# Side-chain substitutions in a minibinder against aromatase

Aromatase is the enzyme that converts androgens to estrogens. The site considered here is an exposed β-strand, together with the neighboring strands, loops and helices. An 85-residue minibinder pairs its first strand with that target strand and spreads side chains over the surface on either side.

Target sequence: MFEGHDTTASGLSWVLYNLAKHPEYQERCRAEVDDLLEGRDSDENDLSNLPFITMCIKESLRLYPPVPAVTRRLTQEMTVPGKRVIPPGNICLVSIYGTHHNPHIWPDPEVYNPLRFDPENSKGRSPYAFIPFSAGPRNCIGQNFAMAEMRVATALTVRRFRITPRDSKVRRLPELILRAEGGLWLRTAPPTGANN

Starting binder sequence: MYIVLFINLKIKEVTVVLGADDRPASDYGVTIRRISDDEWLVDYAAYRFRIVRSGDILRVTLYERDDDGRYHQVPFDVPIDLRNQ

Modelled complex:
């Protein structure tokens, strides 16, 4: 059960679920953490440089945005593309889910593929195509903090456990915070050097 | 390149914007149907937004059409309290 600041907790739950469903990506994440820590004199608290884990987190946030939309009532007119003017009083709904699942932006949008966020594959994509924490400058500090928390938690989890899903399919509940129907259940085992 | 709905409750109209380019949403196959004074359907690709006003709540839900042509709700259900906007 997650309370209070549930968006980070919801996001982390989906990240771990996606890694549990994709053992090949989970293993790459584990290898990345192991490589970062292979030096015995490395700072164990410095888990900031984990590019593949970051790509996995971003892809999970694309598919399972913790906040599926943001809304505002317009207090001033807004000019939108096509030289159209939207008068004040309109309710503006930005569909974060719809943007993240738009097949004109994201080919095969329902497929979990962290490689979409490889820097080379990100060239030419609008910065507004990926807005998991909503669009706007006021979210910059919160976005970095949330990413850092998820990065550390994911790294520590895959370092210590091999995770697999209990359930083969999980439905997403349409709420203010995106949640798994019936909860999100995972099985854990010690990690191994050999495939299990 | 995002999906934004502008809902004008005074004149009961919905406008859709699909991103930063200047082309209208209808060029991308967006259709908007007003079912009643308090309900609209917005279709885009395999997606359908349903917009329903009930008193002080405006609710937006989203559906995806499968290969059989049937619509299933995806995890998008956004209640908007009109008193708090």
């Amino acid at each position: 059960m997650f309370e209070g600041h549930d968006t980070t907790a919801s996001g982390l739950s989906w990240v771990l679920y996606n890694l549990a469903k994709h053992p090949e990506y989970q293993e790459r994440c584990r290898a990345e953490v192991d490589d970062l820590l292979e030096g015995r004199d490395s700072d164990e608290n410095d888990l900031s440089n984990l590019p593949f884990i970051t790509m996995c987190i971003k892809e999970s946030l694309r598919l399972y945005p913790p906040v599926p939309a943001v809304t505002r009532r317009l207090t001033q007119e807004m000019t939108v593309p096509g030289k159209r003017v939207i008068p004040p009083g309109n309710i503006c709904l930005v569909s974060i889910y719809g943007t993240h699942h738009n097949p004109h932006i994201w080919p095969d949008p329902e497929v979990y593929n962290p490689l979409r966020f490889d820097p080379e594959n990100s060239k030419g994509r609008s910065p507004y195509a990926f807005i998991p924490f909503s669009a706007g400058p006021r979210n910059c500090i919160g976005q970095n903090f949330a990413m850092a928390e998820m990065r550390v938690a994911t790294a520590l989890t895959v370092r210590r456990f091999r995770i697999t899903p209990r359930d083969s399919k999980v439905r997403r509940l349409p709420e203010l915070i995106l949640r798994a129907e019936g909860g999100l259940w995972l099985r854990t085992a010690p990690p191994t050097g050999a495939n299990n | 390149m995002y999906i934004v709905l502008f809902i004008n409750l005074k004149i009961k109209e919905v406008t859709v914007v699909l991103g930063a380019d200047d082309r209208p949403a209808s060029d991308y196959g967006v259709t908007i149907r007003r079912i009643s004074d308090d309900e609209w359907l917005v279709d885009y690709a395999a997606y359908r937004f349903r917009i329903v006003r009930s008193g002080d709540i405006l609710r937006v839900t989203l559906y995806e059409r499968d290969d059989d042509g049937r619509y299933h709700q995806v995890p998008f259900d956004v209640p908007i309290d009109l008193r708090n906007q």

All structures and outcomes described here are computed predictions, and none is an experimental measurement. Each candidate makes one substitution in the running best, initially the starting binder, and is compared with it.

## Candidate 1: L5I

Binder L5, in the first strand, forms a backbone hydrogen bond with target L93 and also rests against that residue. With isoleucine here, the candidate ranks about level with the start, and leucine stays.

The backbone bond persists while the packing against L93 disappears, suggesting that this side-chain contact contributes little.

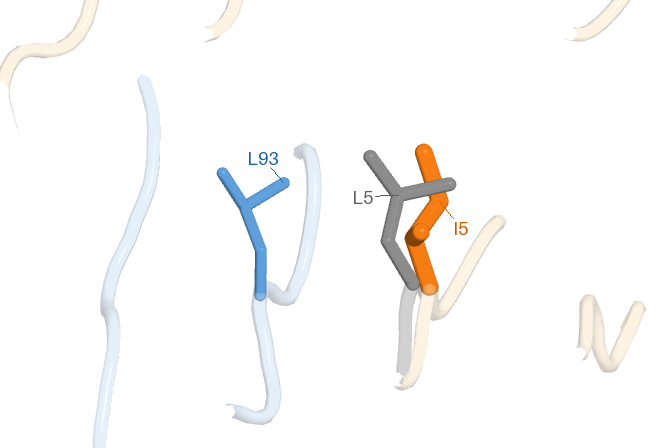
L5I beside target L93, with the old side chain in gray, the new one in orange and the target residue in blue. Dashes in these pictures mark polar contacts in a single prediction; the description keeps to bonds found in a majority of the models.

## Candidate 2: L5E

Glutamate now replaces the same leucine opposite target L93. The candidate is expected to be a much weaker binder and is set aside.

No reliable binding arrangement emerges, so there are no new contacts to read. A likely cause is the cost of removing water from a charged group in hydrophobic surroundings.

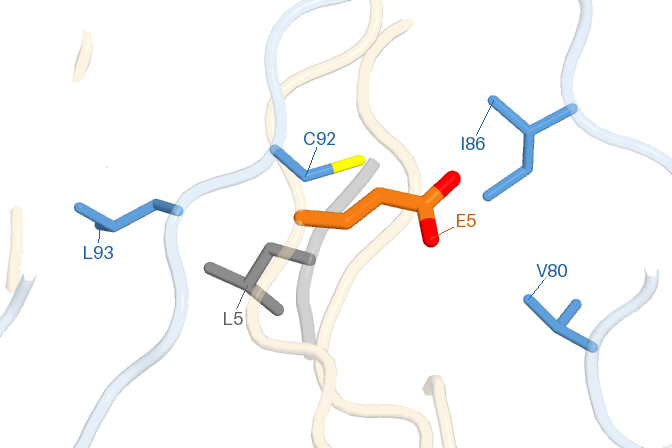
L5E with target V80, I86, C92 and L93.

## Candidate 3: I80T

Binder I80, in the eighth strand, lies against target T71 and I91. Substituting threonine leaves predicted binding essentially unchanged, and isoleucine is retained.

T80 hydrogen-bonds to target T71, but neither it nor binder Q85 now packs against I91. Elsewhere, binder Y28 meets target H104. The gains and losses may simply cancel.

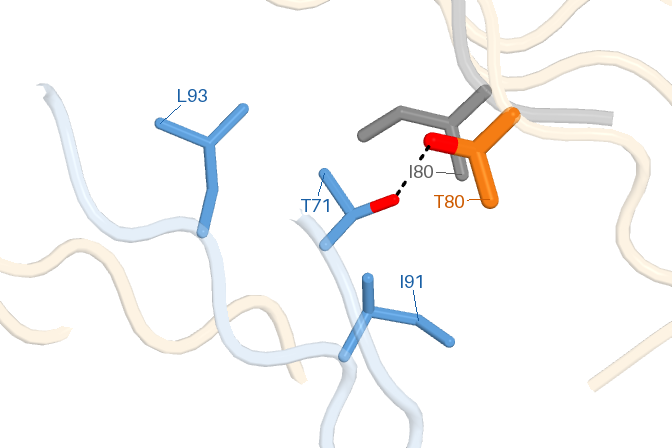
I80T with target T71, I91 and L93.

## Candidate 4: A20D

Binder A20 sits in a loop and only grazes target P81. Aspartate at this position is predicted to improve binding, and the candidate becomes the running best.

D20 forms a hydrogen bond with target S126, and binder F76 gains contact with target L93. The carboxylate plausibly helps by reaching a polar partner that a methyl group cannot use.

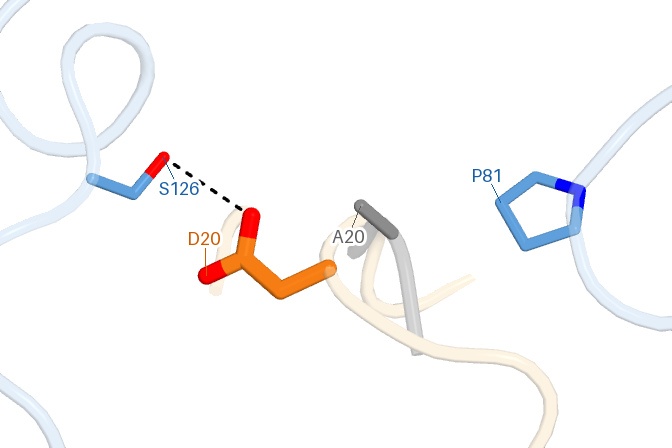
A20D with target P81 and S126.

## Candidate 5: E64R

Binder E64, in the sixth strand, holds its negative charge close to that of target E110. With arginine in its place, the candidate ranks higher, and E64R is carried forward.

R64 lies against E110 and forms a salt bridge with it. Turning a repulsion into an attraction is the likely source of the gain.

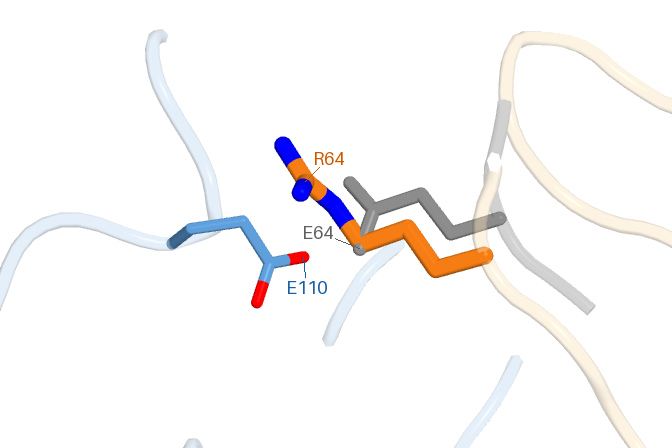
E64R with target E110.

## Candidate 6: F6R

Binder F6 projects from the first strand into a hydrophobic patch of target L74, M78, V80, I86 and C92. Exchanging it for arginine is predicted to impair binding, so phenylalanine remains.

R6 touches target I86 and N90 but leaves the rest of the patch. Binder N8 and D22 lose their hydrogen bonds to target N90 and G82, and binder V17 parts from target V80. A flexible, charged chain seems a poor replacement for the ring on this nonpolar surface.

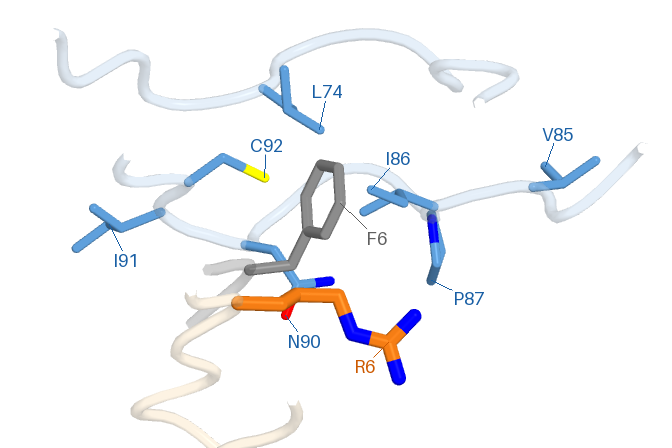
F6R with target L74, V85, I86, P87, N90, I91 and C92.

## Candidate 7: N8A

Binder N8, in the first strand, leans on target N90 and hydrogen-bonds to it through the binder's backbone. Trimming it to alanine makes no appreciable difference to the ranking, and the running best stands.

A8 keeps the hydrogen bond and loses the packing, so the asparagine side chain appears dispensable.

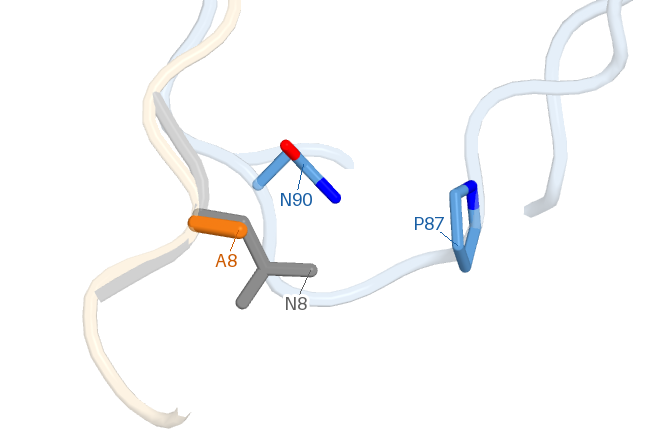
N8A with target P87 and N90.

## Candidate 8: I7Y

Binder I7 continues the strand pairing with a backbone hydrogen bond to target I91. The tyrosine variant is expected to be a weaker binder and is not kept.

The backbone bond survives, and binder L9 gains contacts with target G89 and I91. However, packing is lost between binder L58 and target I91, binder M1 and target I105, and binder R64 and target E110. The bulky ring may force adjustments across the interface.

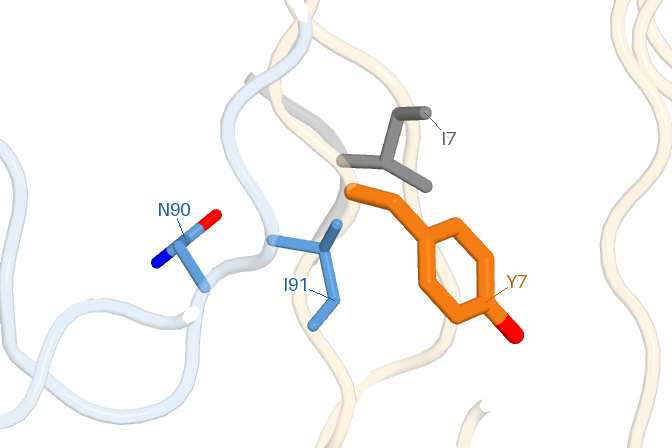
I7Y with target N90 and I91.

## Candidate 9: V17I

Binder V17, in the second strand, touches target V80. Enlarged to isoleucine, it gives a candidate of about equal rank, so valine stays.

I17 reaches target P81 as well as V80. There seems to be room for the extra carbon, but little reward for it.

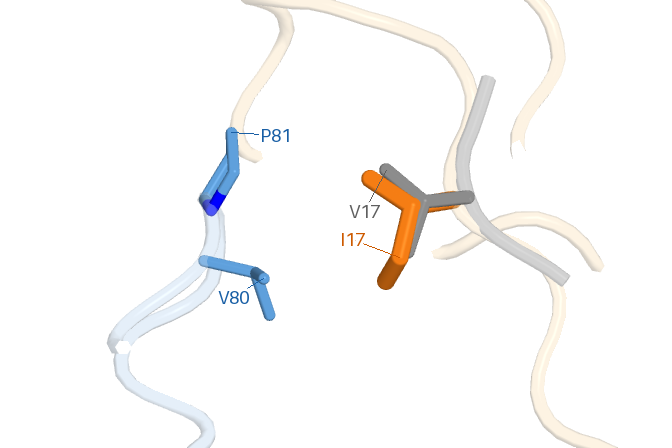
V17I with target V80 and P81.

## Candidate 10: I3Y

Binder I3, in the first strand, makes backbone hydrogen bonds to target S95 and T99 and nestles against G98. With tyrosine here, the candidate ranks far lower and is dropped.

The binder shifts on the target, Y3 finds no stable contact, and the salt bridge between binder R64 and target E110 breaks. Binder Y2 also leaves target T99. The space beside the target helix is probably too tight for the ring.

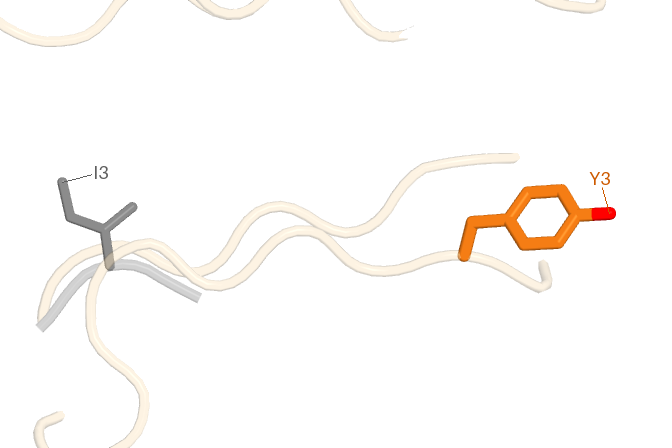
I3Y, with the previous binder superimposed on the new pose and no target residue near enough to draw.

## Candidate 11: V78I

Binder V78, in the eighth strand, contacts target A69 and L93. The isoleucine variant is predicted to bind about equally well and is not adopted.

I78 additionally touches target P68, and binder Q85 gains a hydrogen bond to the backbone of target R73. The contacts do not explain why the rank stays level.

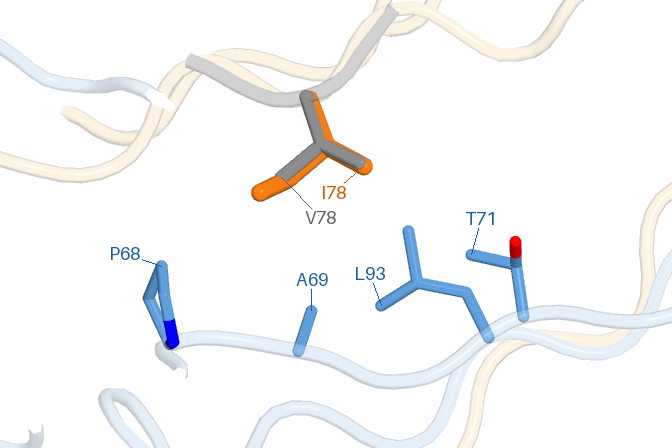
V78I with target P68, A69, T71 and L93.

## Candidate 12: I7K

Lysine replaces binder I7, the backbone partner of target I91. This substitution is predicted to impair binding severely, and isoleucine is kept.

The binder can no longer be placed with confidence. A charge here may disrupt the nonpolar packing that supports the paired strand.

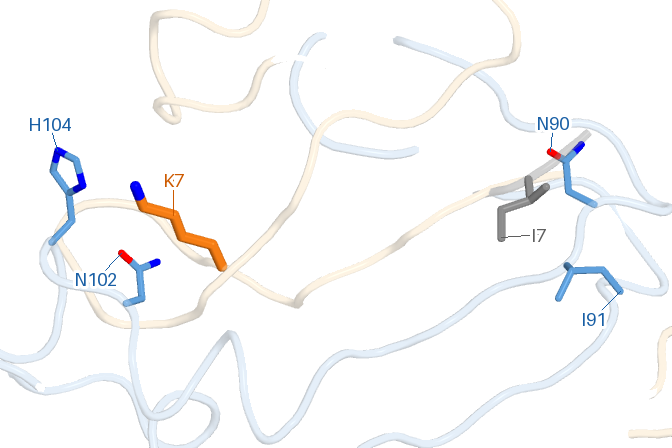
I7K superimposed on the earlier design's pose, with target N90, I91, N102 and H104.

## Candidate 13: Y2P

Binder Y2, in the loop leading into the first strand, lies against target T99 and Y128. The proline variant is expected to be a stronger binder and takes over as the running best.

P2 keeps those contacts and adds target V94 and I131. Binder I3 settles against target T99, while binder M1 moves from target I105 to P81. Proline's compact ring may fit more closely, and its restricted backbone may steady the start of the strand.

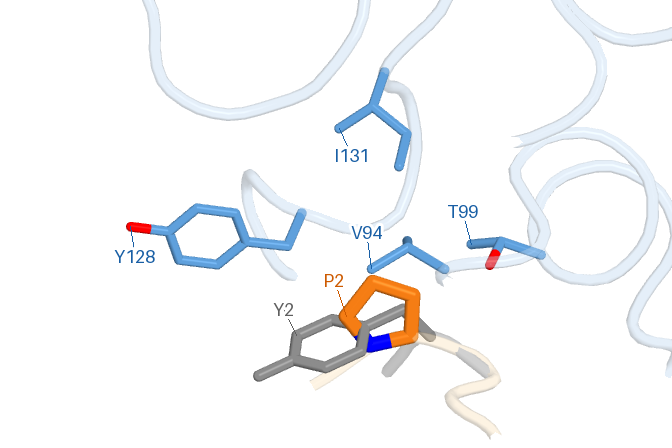
Y2P with target V94, T99, Y128 and I131.

## Candidate 14: I7N

Binder I7, still paired with target I91, is changed to asparagine. The candidate ranks far below the running best and is discarded.

Again, no dependable complex is predicted. Asparagine is neutral and modest in size, so neither charge nor bulk alone accounts for all the results here. Taken with tyrosine and lysine, it suggests a need for a compact hydrophobic residue that favors a strand.

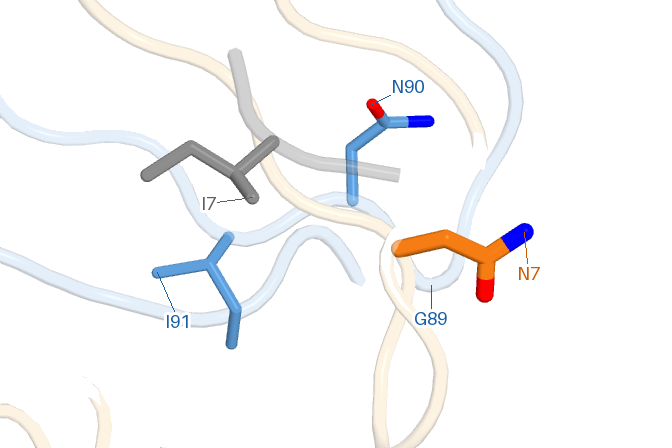
I7N superimposed on the earlier design's pose, with target G89, N90 and I91.

## Candidate 15: L5I

Isoleucine again replaces binder L5, which pairs with and rests against target L93, this time alongside A20D, E64R and Y2P. The ranking hardly moves, and leucine is retained.

As before, I5 keeps only the backbone bond, and a few contacts near the binder's N-terminus rearrange. In both backgrounds the position seems to accept either aliphatic shape.

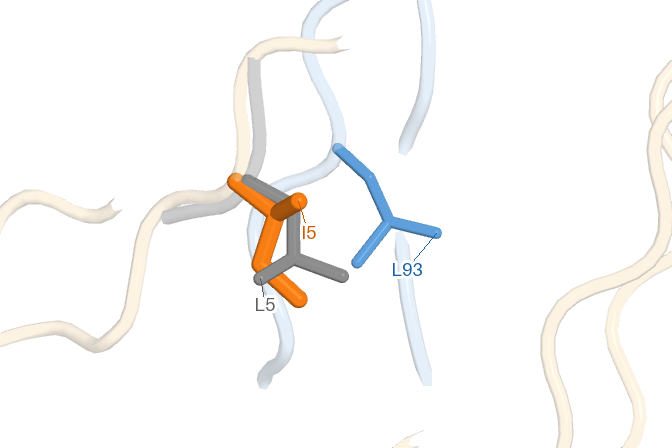
L5I with target L93.

## Candidate 16: F49Y

Binder F49, in the fifth strand, sets its ring against target S95. Tyrosine is predicted to improve binding, and the substitution joins the running best.

Y49 preserves the packing and adds a hydrogen bond to S95, the likely source of the benefit. Other contacts adjust too: binder Y44 and Y47 gain target P103 and Y97, respectively, while the losses include binder V78 against target L93.

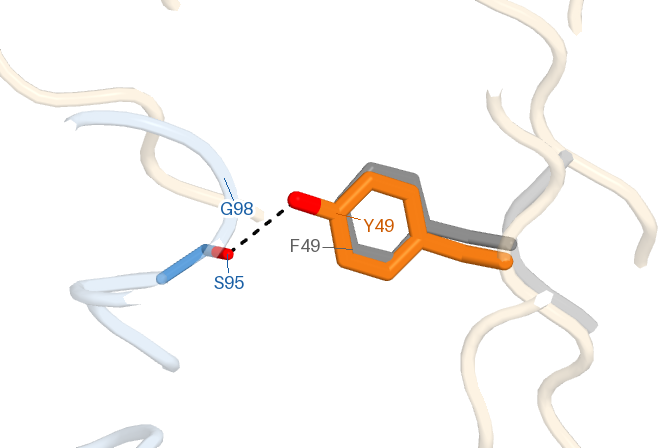
F49Y with target S95 and G98.

## The resulting design and the target's preferences

The best design overall is candidate 16, which combines Y2P, A20D, F49Y and E64R. It ranks far higher than the start, and its interface is predicted with confidence.

Final binder sequence: MPIVLFINLKIKEVTVVLGDDDRPASDYGVTIRRISDDEWLVDYAAYRYRIVRSGDILRVTLYRRDDDGRYHQVPFDVPIDLRNQ

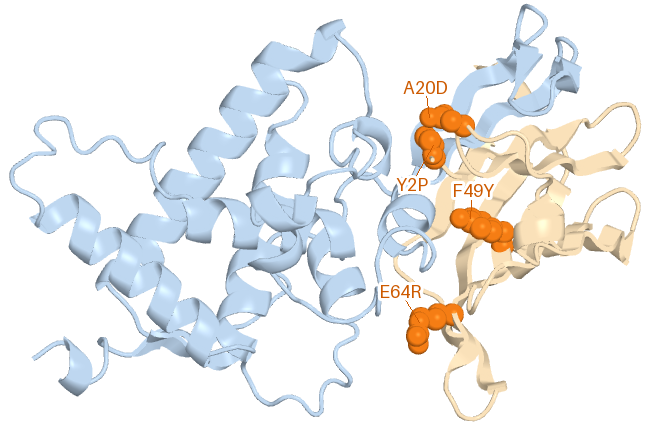
The final complex, with the target in pale blue, the binder in pale orange and the side chains that differ from the start as orange spheres.

The predictions favor an interface built on strand pairing, with binder I3, L5 and I7 bonded through the backbone to target S95, L93 and I91. Although these are backbone bonds, the side chains matter, and medium-sized aliphatic ones fare best among those tried. Binder F6 covers the adjacent hydrophobic patch. Binder Y44, Y47 and F76 also contact the target broadly, but their preferences are untested.

Around this core, the predictions favor proline at binder position 2, tyrosine at 49 to bond with target S95, and a positive charge at 64 facing target E110. Aspartate is favored at 20, though its bond to target S126 is absent from the final model, leaving its role uncertain. The modest changes tried at binder positions 8, 17, 78 and 80 make little difference.

The predictions argue against charge at binder positions 5, 6 and 7, a polar amide at 7, a ring as bulky as tyrosine's at 3 or 7, and an acidic side chain beside target E110.